# Fitting a minibinder to a MoaD/ThiS family protein

The binder covers a patch of strands and neighboring loops on a MoaD/ThiS family protein from Halobacteria. The strands offer a tyrosine and several nonpolar side chains. Around them lie a loop bearing valine, arginine and histidine, an acidic loop, and a proline-rich tail.

Target sequence: MQVEVNCYGAVGEAVGGKSHEMTLEDGATVRTVVERLDERAPGLLDRLLHDDPKPLVVMRNVRHVSIQDGGGTRLEDGDTLALSDPPMPEG

The starting binder is a helical protein of 94 residues: SNKVDKELEKIRNELLDLILKMYGVKKPSKELKKMIIKFLKAMEDDDLRIFYELMKKGLSDKELAKEINKNLGDKFAYIAMGIFYVVNKYLEKQ

Predicted starting complex, target first:
């Protein structure tokens, strides 16, 4: 399956770009994607799994994965993931 | 101008309603509404208008996510996703 991964702000800088097209096996999850990105930006997986040192915001399409299965949220062909830091009140 | 400011305020209020409707939020708190408006005020006028037109189309979740990333600048696509995140977190607490 094909998914688009959009990494905003500091997350995008850490992984080496905003937009990443990924070919994944059927049954792949949010964790699968973050594991691949963790190779470029060590620490993203800990943020996903343990909120350490801070949470990773992951939106599947326009829905936060915490209201689904978190890192275990299954992906579908044509999904868009948005990865970012938590939004901050003062900018 | 005063006329443009009133138009943008109307757009922000309509966007607020569209966003809440999309997520099925029936009785939003004053705090939630203020936070969404704060993010909408952080958008530049042209991007706010584009976001408004996209939200009016009644796109599916997949279509909307793709169109936001395609049509808004990176900073403002991030703000739009931030708004959606805030609404999702509000729903988790309800």
């Amino acid at each position: 399956m094909q998914v688009e991964v959009n990494c905003y702000g500091a997350v995008g800088e850490a992984v080496g770009g905003k937009s990443h097209e990924m070919t994944l096996e059927d049954g792949a999850t949010v964790r699968t994607v973050v594991e691949r990105l963790d190779e470029r930006a060590p620490g993203l997986l800990d943020r996903l799994l343990h909120d350490d040192p801070k949470p990773l915001v992951v939106m599947r399409n326009v829905r936060h994965v915490s209201i689904q299965d978190g890192g275990g949220t299954r992906l579908e062909d044509g999904d868009t993931l948005a990865l970012s830091d938590p939004p901050m009140p003062e900018g | 101008s005063n006329k443009v400011d009133k138009e943008l305020e109307k757009i922000r209020n309509e966007l607020l309603d569209l966003i809440l409707k999309m997520y099925g939020v029936k009785k939003p708190s004053k705090e939630l509404k203020k936070m969404i408006i704060k993010f909408l005020k952080a958008m530049e006028d042209d991007d706010l208008r584009i976001f408004y037109e996209l939200m009016k189309k009644g796109l599916s979740d997949k279509e909307l996510a793709k169109e936001i990333n395609k049509n808004l600048g990176d900073k403002f696509a991030y703000i739009a996703m931030g708004i959606f995140y805030v609404v999702n977190k509000y729903l988790e607490k309800q």

Binding changes reflect how a computer model judges each interface, so structures and outcomes alike are computed, not measured. Each design makes one or more swaps in the working design, the best binder so far, and is compared with it. Target residues are always identified as such, and all others belong to the binder.

## Design 1

Is a gain, a loss or no change in binding expected from Y23H, D61L and N88R?

Prediction: A large loss. Y23 and N88 hydrogen-bond to the backbone of the target's V62–H64 loop, and D61 forms a salt bridge with target R63. L61 and R88 still touch the target, but those polar links disappear and H23 finds no lasting partner. Losing them together probably explains the result.

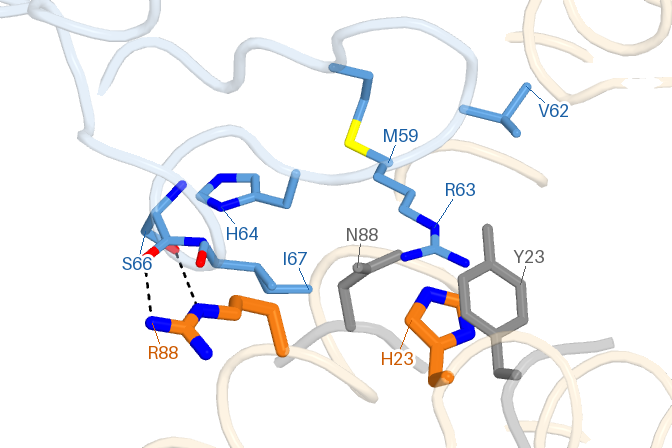
N88R and Y23H near target V62, R63, H64 and I67, with old side chains in gray, new ones in orange and target residues in blue. In every panel, a dashed line is a polar contact in that particular model; some don't hold up in repeat predictions, and the text doesn't count them.

## Design 2

What does L64K do to the binder's predicted affinity for the target?

Prediction: Lowers it. Leucine and lysine both rest against target V62 from helix 4. The likely cost is placing a charge beside a nonpolar valine, and a new contact between M22 and that valine does not make up for it.

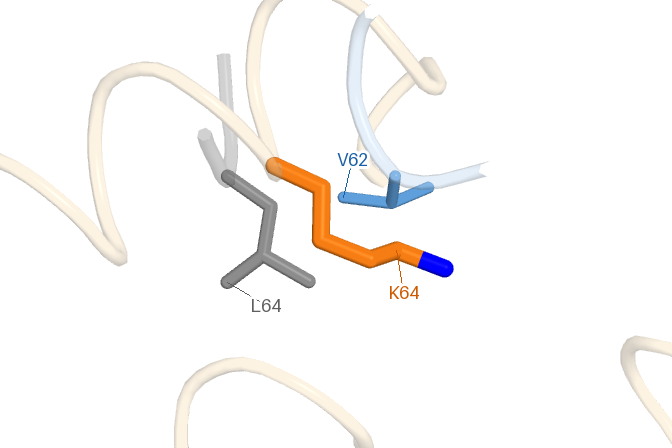
L64K beside target V62.

## Design 3

Relative to the working design, is the variant with L64M, F84H and Y85K modelled as a tighter or a looser binder?

Prediction: Much looser. L64 and F84 cover target V62, while Y85 spans target V57, M59, H64 and P87. The variant cannot be placed reliably on the target, so its contacts are unknown. Making the aromatic face of helix 5 more polar plausibly spoils the fit.

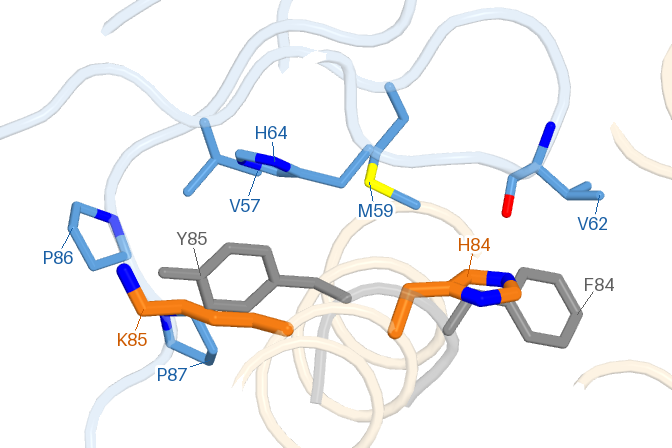
Y85K and F84H laid onto the working design's pose, near target V57, M59, V62, H64 and P87.

## Design 4

What happens to computed binding if we go with K38S, D74E and L91K?

Prediction: It improves. E74 keeps the aspartate's salt bridge with target K18, S38 gives up a hydrogen bond to the backbone of target P89, and position 91 has no consistent contact before or after. Elsewhere, E92 shifts its hydrogen bond from target S66 to target H64. These contacts do not clearly explain the gain. All three swaps carry forward.

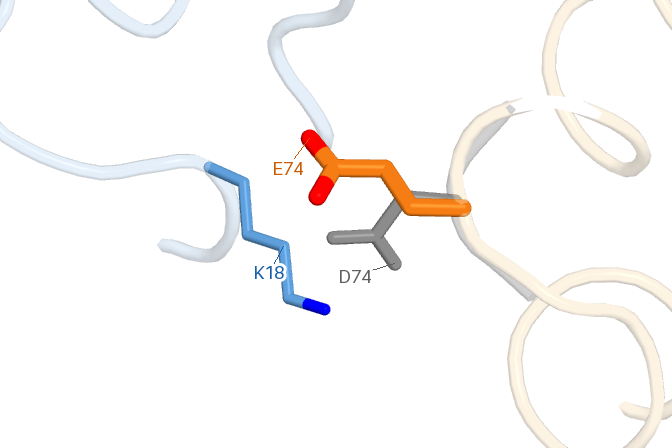
D74E beside target K18.

## Design 5

Does K89I bring a predicted gain, a loss or no change?

Prediction: A gain. Both side chains lie against target H64 from helix 5. Isoleucine may suit the histidine ring better because it offers a compact nonpolar surface with no charge. The gain comes even though E74 loses its salt bridge to target K18, and I89 joins the working design.

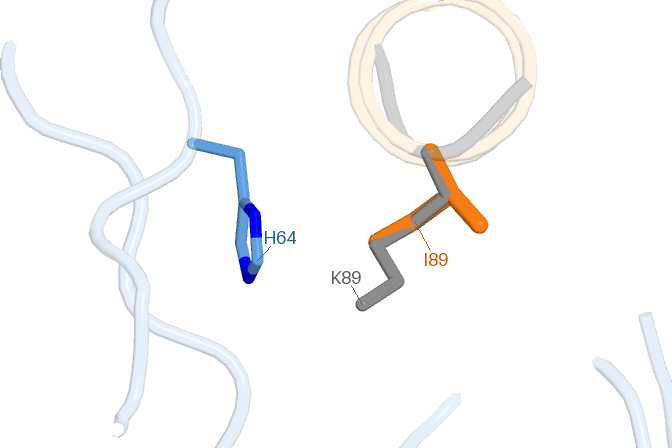
K89I beside target H64.

## Design 6

What do D61F, K62Y, E74F and Y78M do to modelled affinity?

Prediction: Nothing meaningful; it holds steady. F61 loses the salt bridge to target R63, Y62 loses those to target E76 and D79, and M78 keeps target Y8 but not target S84. Meanwhile, F74 spreads across target N6, C7, Y8 and K18. Added packing may offset the lost charge pairs. None of the swaps is kept.

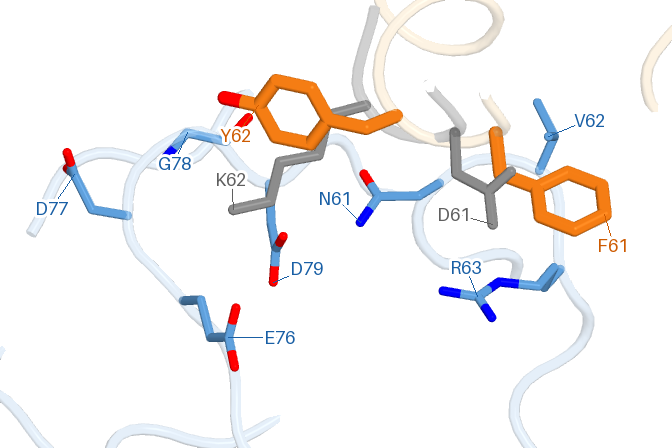
K62Y and D61F near target N61–R63 and E76–D79.

## Design 7

Is the variant with Y23E, F39Y, A65G and E92F expected to bind more tightly or more loosely than the working design?

Prediction: Far more loosely. E23 trades a hydrogen bond to the backbone of target V62 for a salt bridge with target R63. G65 only grazes target N61 and T80, where alanine sits snugly. Y39 shifts along the target's tail, and F92 meets target I67 in place of bonding to target H64. Glycine may also destabilize helix 4, though no single cause is isolated.

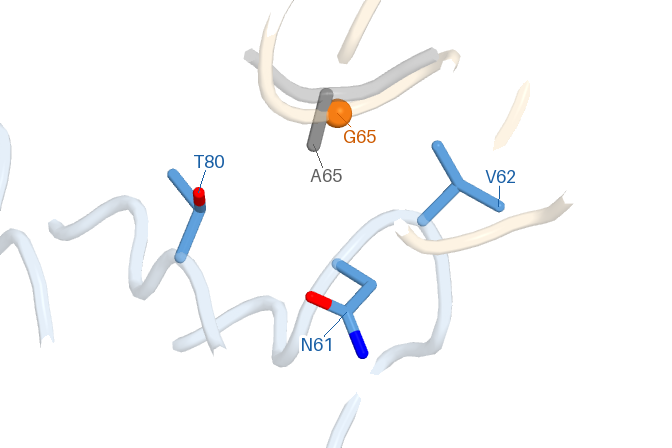
A65G near target N61, V62 and T80.

## Design 8

What happens to predicted binding with D61F, K62N and Y85I?

Prediction: It gets much weaker. No dependable arrangement of the complex emerges. The swaps remove the charges that pair with target R63, E76 and D79, along with the ring that lies over target V57, M59, H64 and P87. D61F also appears in the neutral design 6, so the accompanying swaps seem to matter.

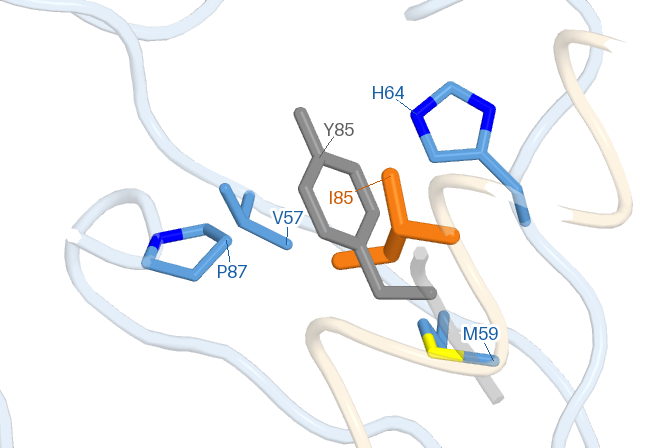
Y85I with target V57, M59, H64 and P87.

## Design 9

Gain, loss or no change in computed binding from F39V, D61T, F84Y and N88H?

Prediction: A large loss. The variant's position on the target is uncertain, so only the old contacts offer clues. F39 touches target M88, while D61, F84 and N88 all engage the target's V62–H64 loop. Altering so much around one loop may be too disruptive.

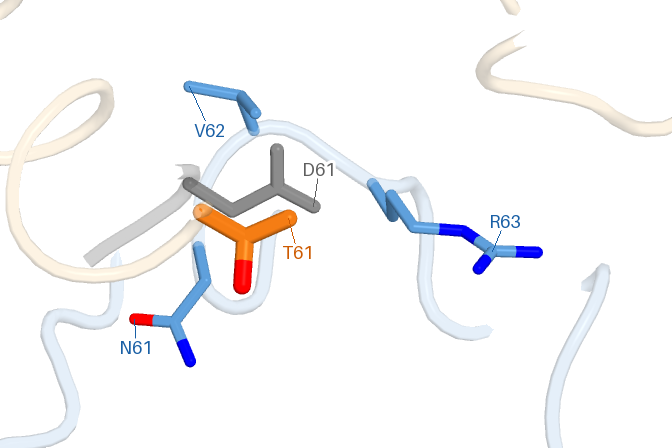
D61T with target N61, V62 and R63.

## Design 10

What do K62Q, F84Y and Y85I do to the expected affinity?

Prediction: Lower it sharply. Q62 still hydrogen-bonds to the target's acidic loop but cannot form lysine's salt bridges. Y84 adds contact with target M59, whereas the smaller I85 loses target M59 and H64. Weaker charge pairing and thinner packing are both plausible causes.

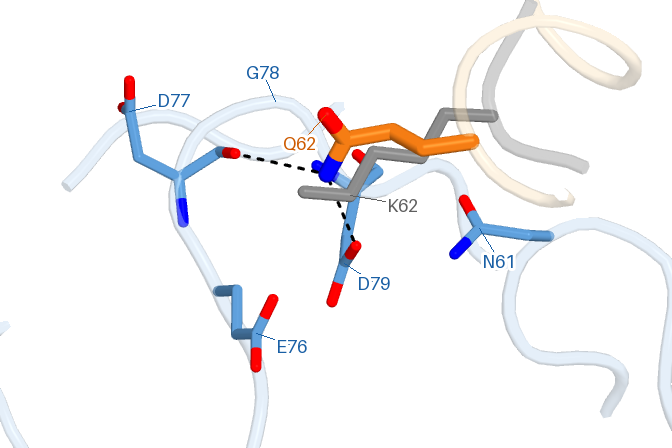
K62Q near target N61 and E76–D79.

## Design 11

Relative to the working design, do M22R, E67K, Y78E and N88D make a tighter or a looser binder in the model?

Prediction: Tighter. E78 stays against target Y8 but loses target S84. D88 keeps the hydrogen bond to the backbone of target H64 and drops the one to target V62. Position 67 remains away from the interface, and R22 brings a like charge near target R63, which methionine only brushes.

Little of this looks favorable, so the contacts leave the gain largely unexplained. New packing of D61 against target R63 and of M81 against target V62 may help. All four swaps carry forward.

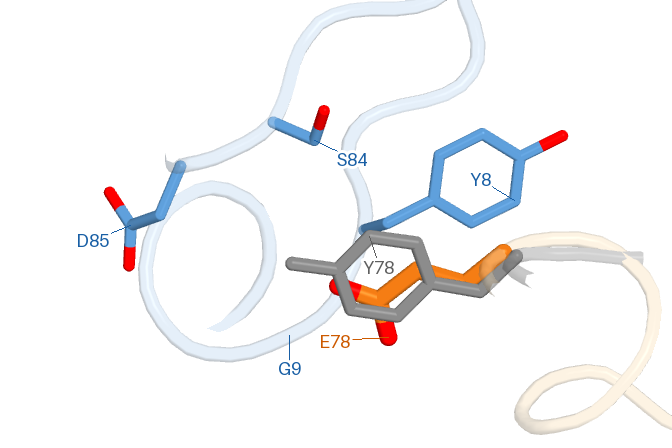
Y78E near target Y8, G9, S84 and D85.

## Design 12

What happens to modelled binding if we go with E92Q?

Prediction: Nothing really; it is roughly unchanged. E92, near the end of helix 5, hydrogen-bonds to target H64, while glutamine hardly reaches it. That bond appears to contribute little. The working design keeps E92.

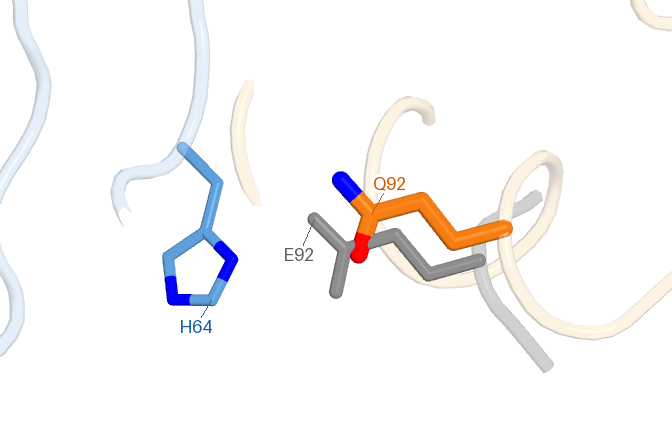
E92Q beside target H64.

## Design 13

Should we expect a gain, a loss or no change from D61Y, D88S and E92I?

Prediction: A large loss. Y61 lies along target N61–R63 without a salt bridge, S88 loses the hydrogen bond to the backbone of target H64, and I92 turns from that histidine to target I67. Since design 12 suggests that E92's bond is dispensable, positions 61 and 88 are the likelier sources of the loss.

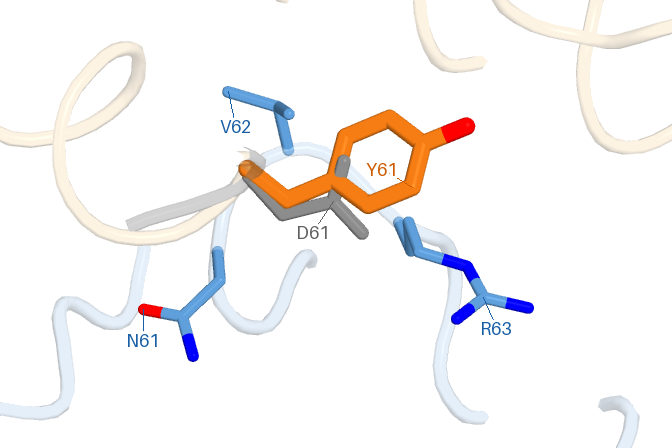
D61Y near target N61, V62 and R63.

## Design 14

What does D61V do to the computed affinity?

Prediction: Lowers it. Valine touches target N61 and V62 but gives up both packing and charge pairing with target R63. M81 also slips off target Y8 and M59. This single swap suggests that aspartate is useful here, although design 6 indicates that a replacement can be tolerated alongside other changes.

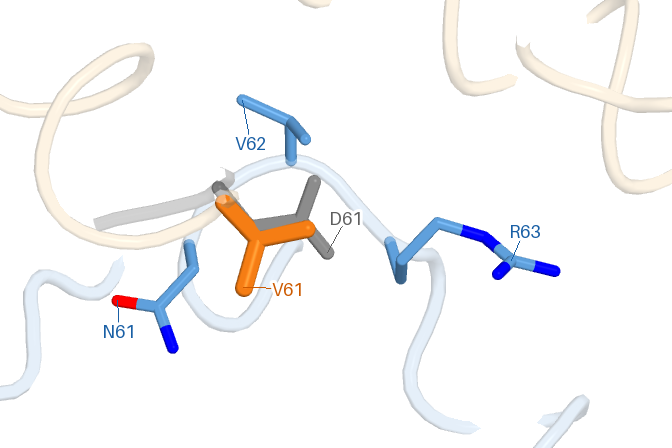
D61V near target N61, V62 and R63.

## Design 15

Is the variant with F39Y, A65V and G82K predicted to be tighter or looser than the working design?

Prediction: Neither; affinity is about the same. Y39 exchanges packing along target P87–P89 for a hydrogen bond to the backbone of target M88. V65 keeps alanine's contacts with target N61 and T80, and K82 settles against target P87, which glycine scarcely meets. Position 65 seems to have room for a slightly larger side chain. The swaps are not retained.

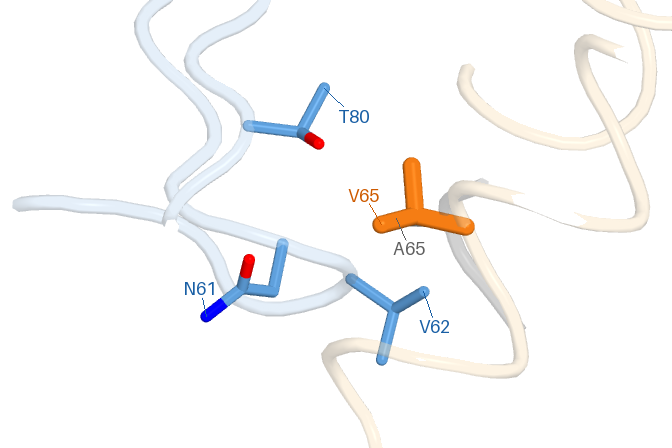
A65V near target N61, V62 and T80.

## Design 16

What happens to expected binding with R22E, E78M and M81Y?

Prediction: It gets weaker. E22 replaces the like-charge pairing at target R63 with a salt bridge, M78 stays on target Y8, and Y81 adds target A82 to methionine's contacts. These changes look helpful, but I89 and E92 both lose touch with target H64. The bulkier Y81 might shift helix 5, though its effect is not isolated.

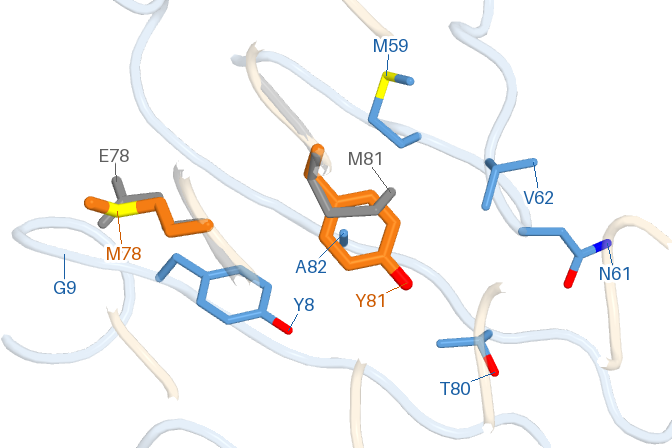
M81Y and E78M near target Y8, M59, V62 and A82.

## Design 17

Gain, loss or no change in predicted binding from L64Q?

Prediction: A large loss. Glutamine still meets target V62, as leucine does, and D88 even gains a salt bridge to target R63. However, K66 loses its hydrogen bond to the backbone of target G78, and M81 leaves target Y8. Together with L64K, this suggests that position 64 needs a nonpolar side chain, whether to cover the valine or to support the binder's own fold.

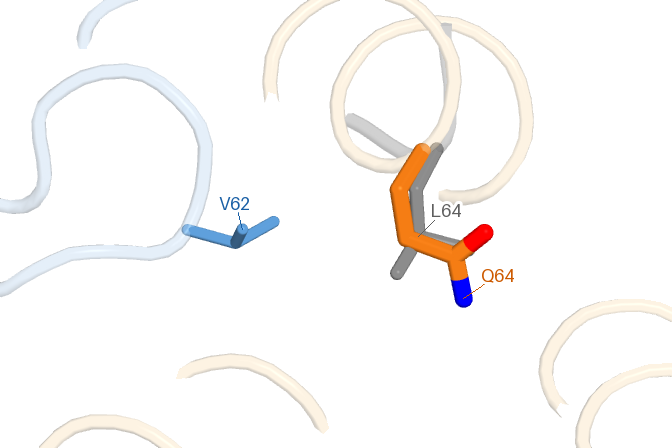
L64Q beside target V62.

## Design 18

What does Y85L do to the binder's modelled affinity?

Prediction: Lowers it. Leucine reaches the same target residues as tyrosine: V57, M59, H64 and P87. A broad aromatic ring probably fills this mostly nonpolar patch more completely. That reading also fits the losses in designs carrying lysine or isoleucine here.

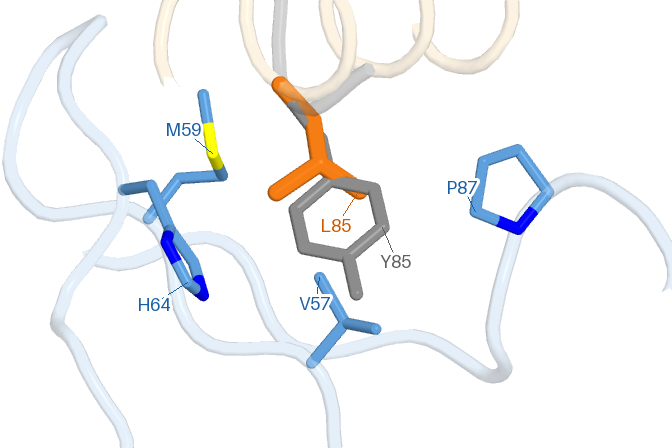
Y85L among target V57, M59, H64 and P87.

## Design 19

Relative to the working design, is the F84M variant computed to be a tighter or a looser binder?

Prediction: Neither; affinity roughly matches. Methionine takes over phenylalanine's contact with target V62, suggesting that nonpolar bulk is enough at position 84 and a ring is optional. F84 stays.

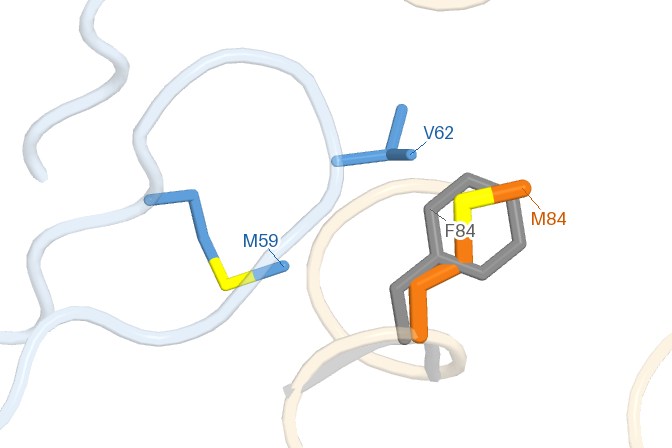
F84M near target M59 and V62.

## Which design comes out best?

Design 11 is the best overall, with predicted binding far better than the start and a confidently modelled interface. It carries K38S, D74E and L91K from design 4, K89I from design 5, and its own M22R, E67K, Y78E and N88D.

Final sequence: SNKVDKELEKIRNELLDLILKRYGVKKPSKELKKMIISFLKAMEDDDLRIFYELMKKGLSDKELAKKINKNLGEKFAEIAMGIFYVVDIYKEKQ

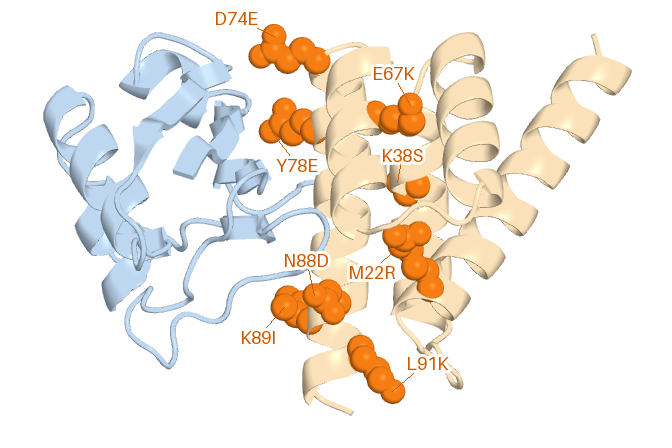
The whole final complex, with the target in pale blue, the binder in pale orange and side chains that differ from the start as orange spheres.

## What does this target want from a binder?

The predictions favor a nonpolar center built from helices 4 and 5. Single swaps give the clearest support to leucine at 64 against target V62, tyrosine at 85 across target V57, M59, H64 and P87, and isoleucine over lysine at 89 beside target H64. Position 84 accepts phenylalanine or methionine, and M81 extends the packing to target Y8.

Around that center, they favor polar partners for the target's loops, most clearly aspartate at 61 facing target R63. Combined swaps give less direct support to lysine at 62 facing target E76 and D79, to Y23 and either aspartate or asparagine at 88 for hydrogen bonds to the target's backbone, and to alanine or valine at 65.

The predictions argue against polar or charged side chains at 64, smaller aliphatic ones at 85, and removing several polar links to the target's V62–H64 loop at once. Glycine at 65 is also suspect. An added salt bridge is no guarantee of progress, since every design that gains a new one to target R63 has weaker predicted binding.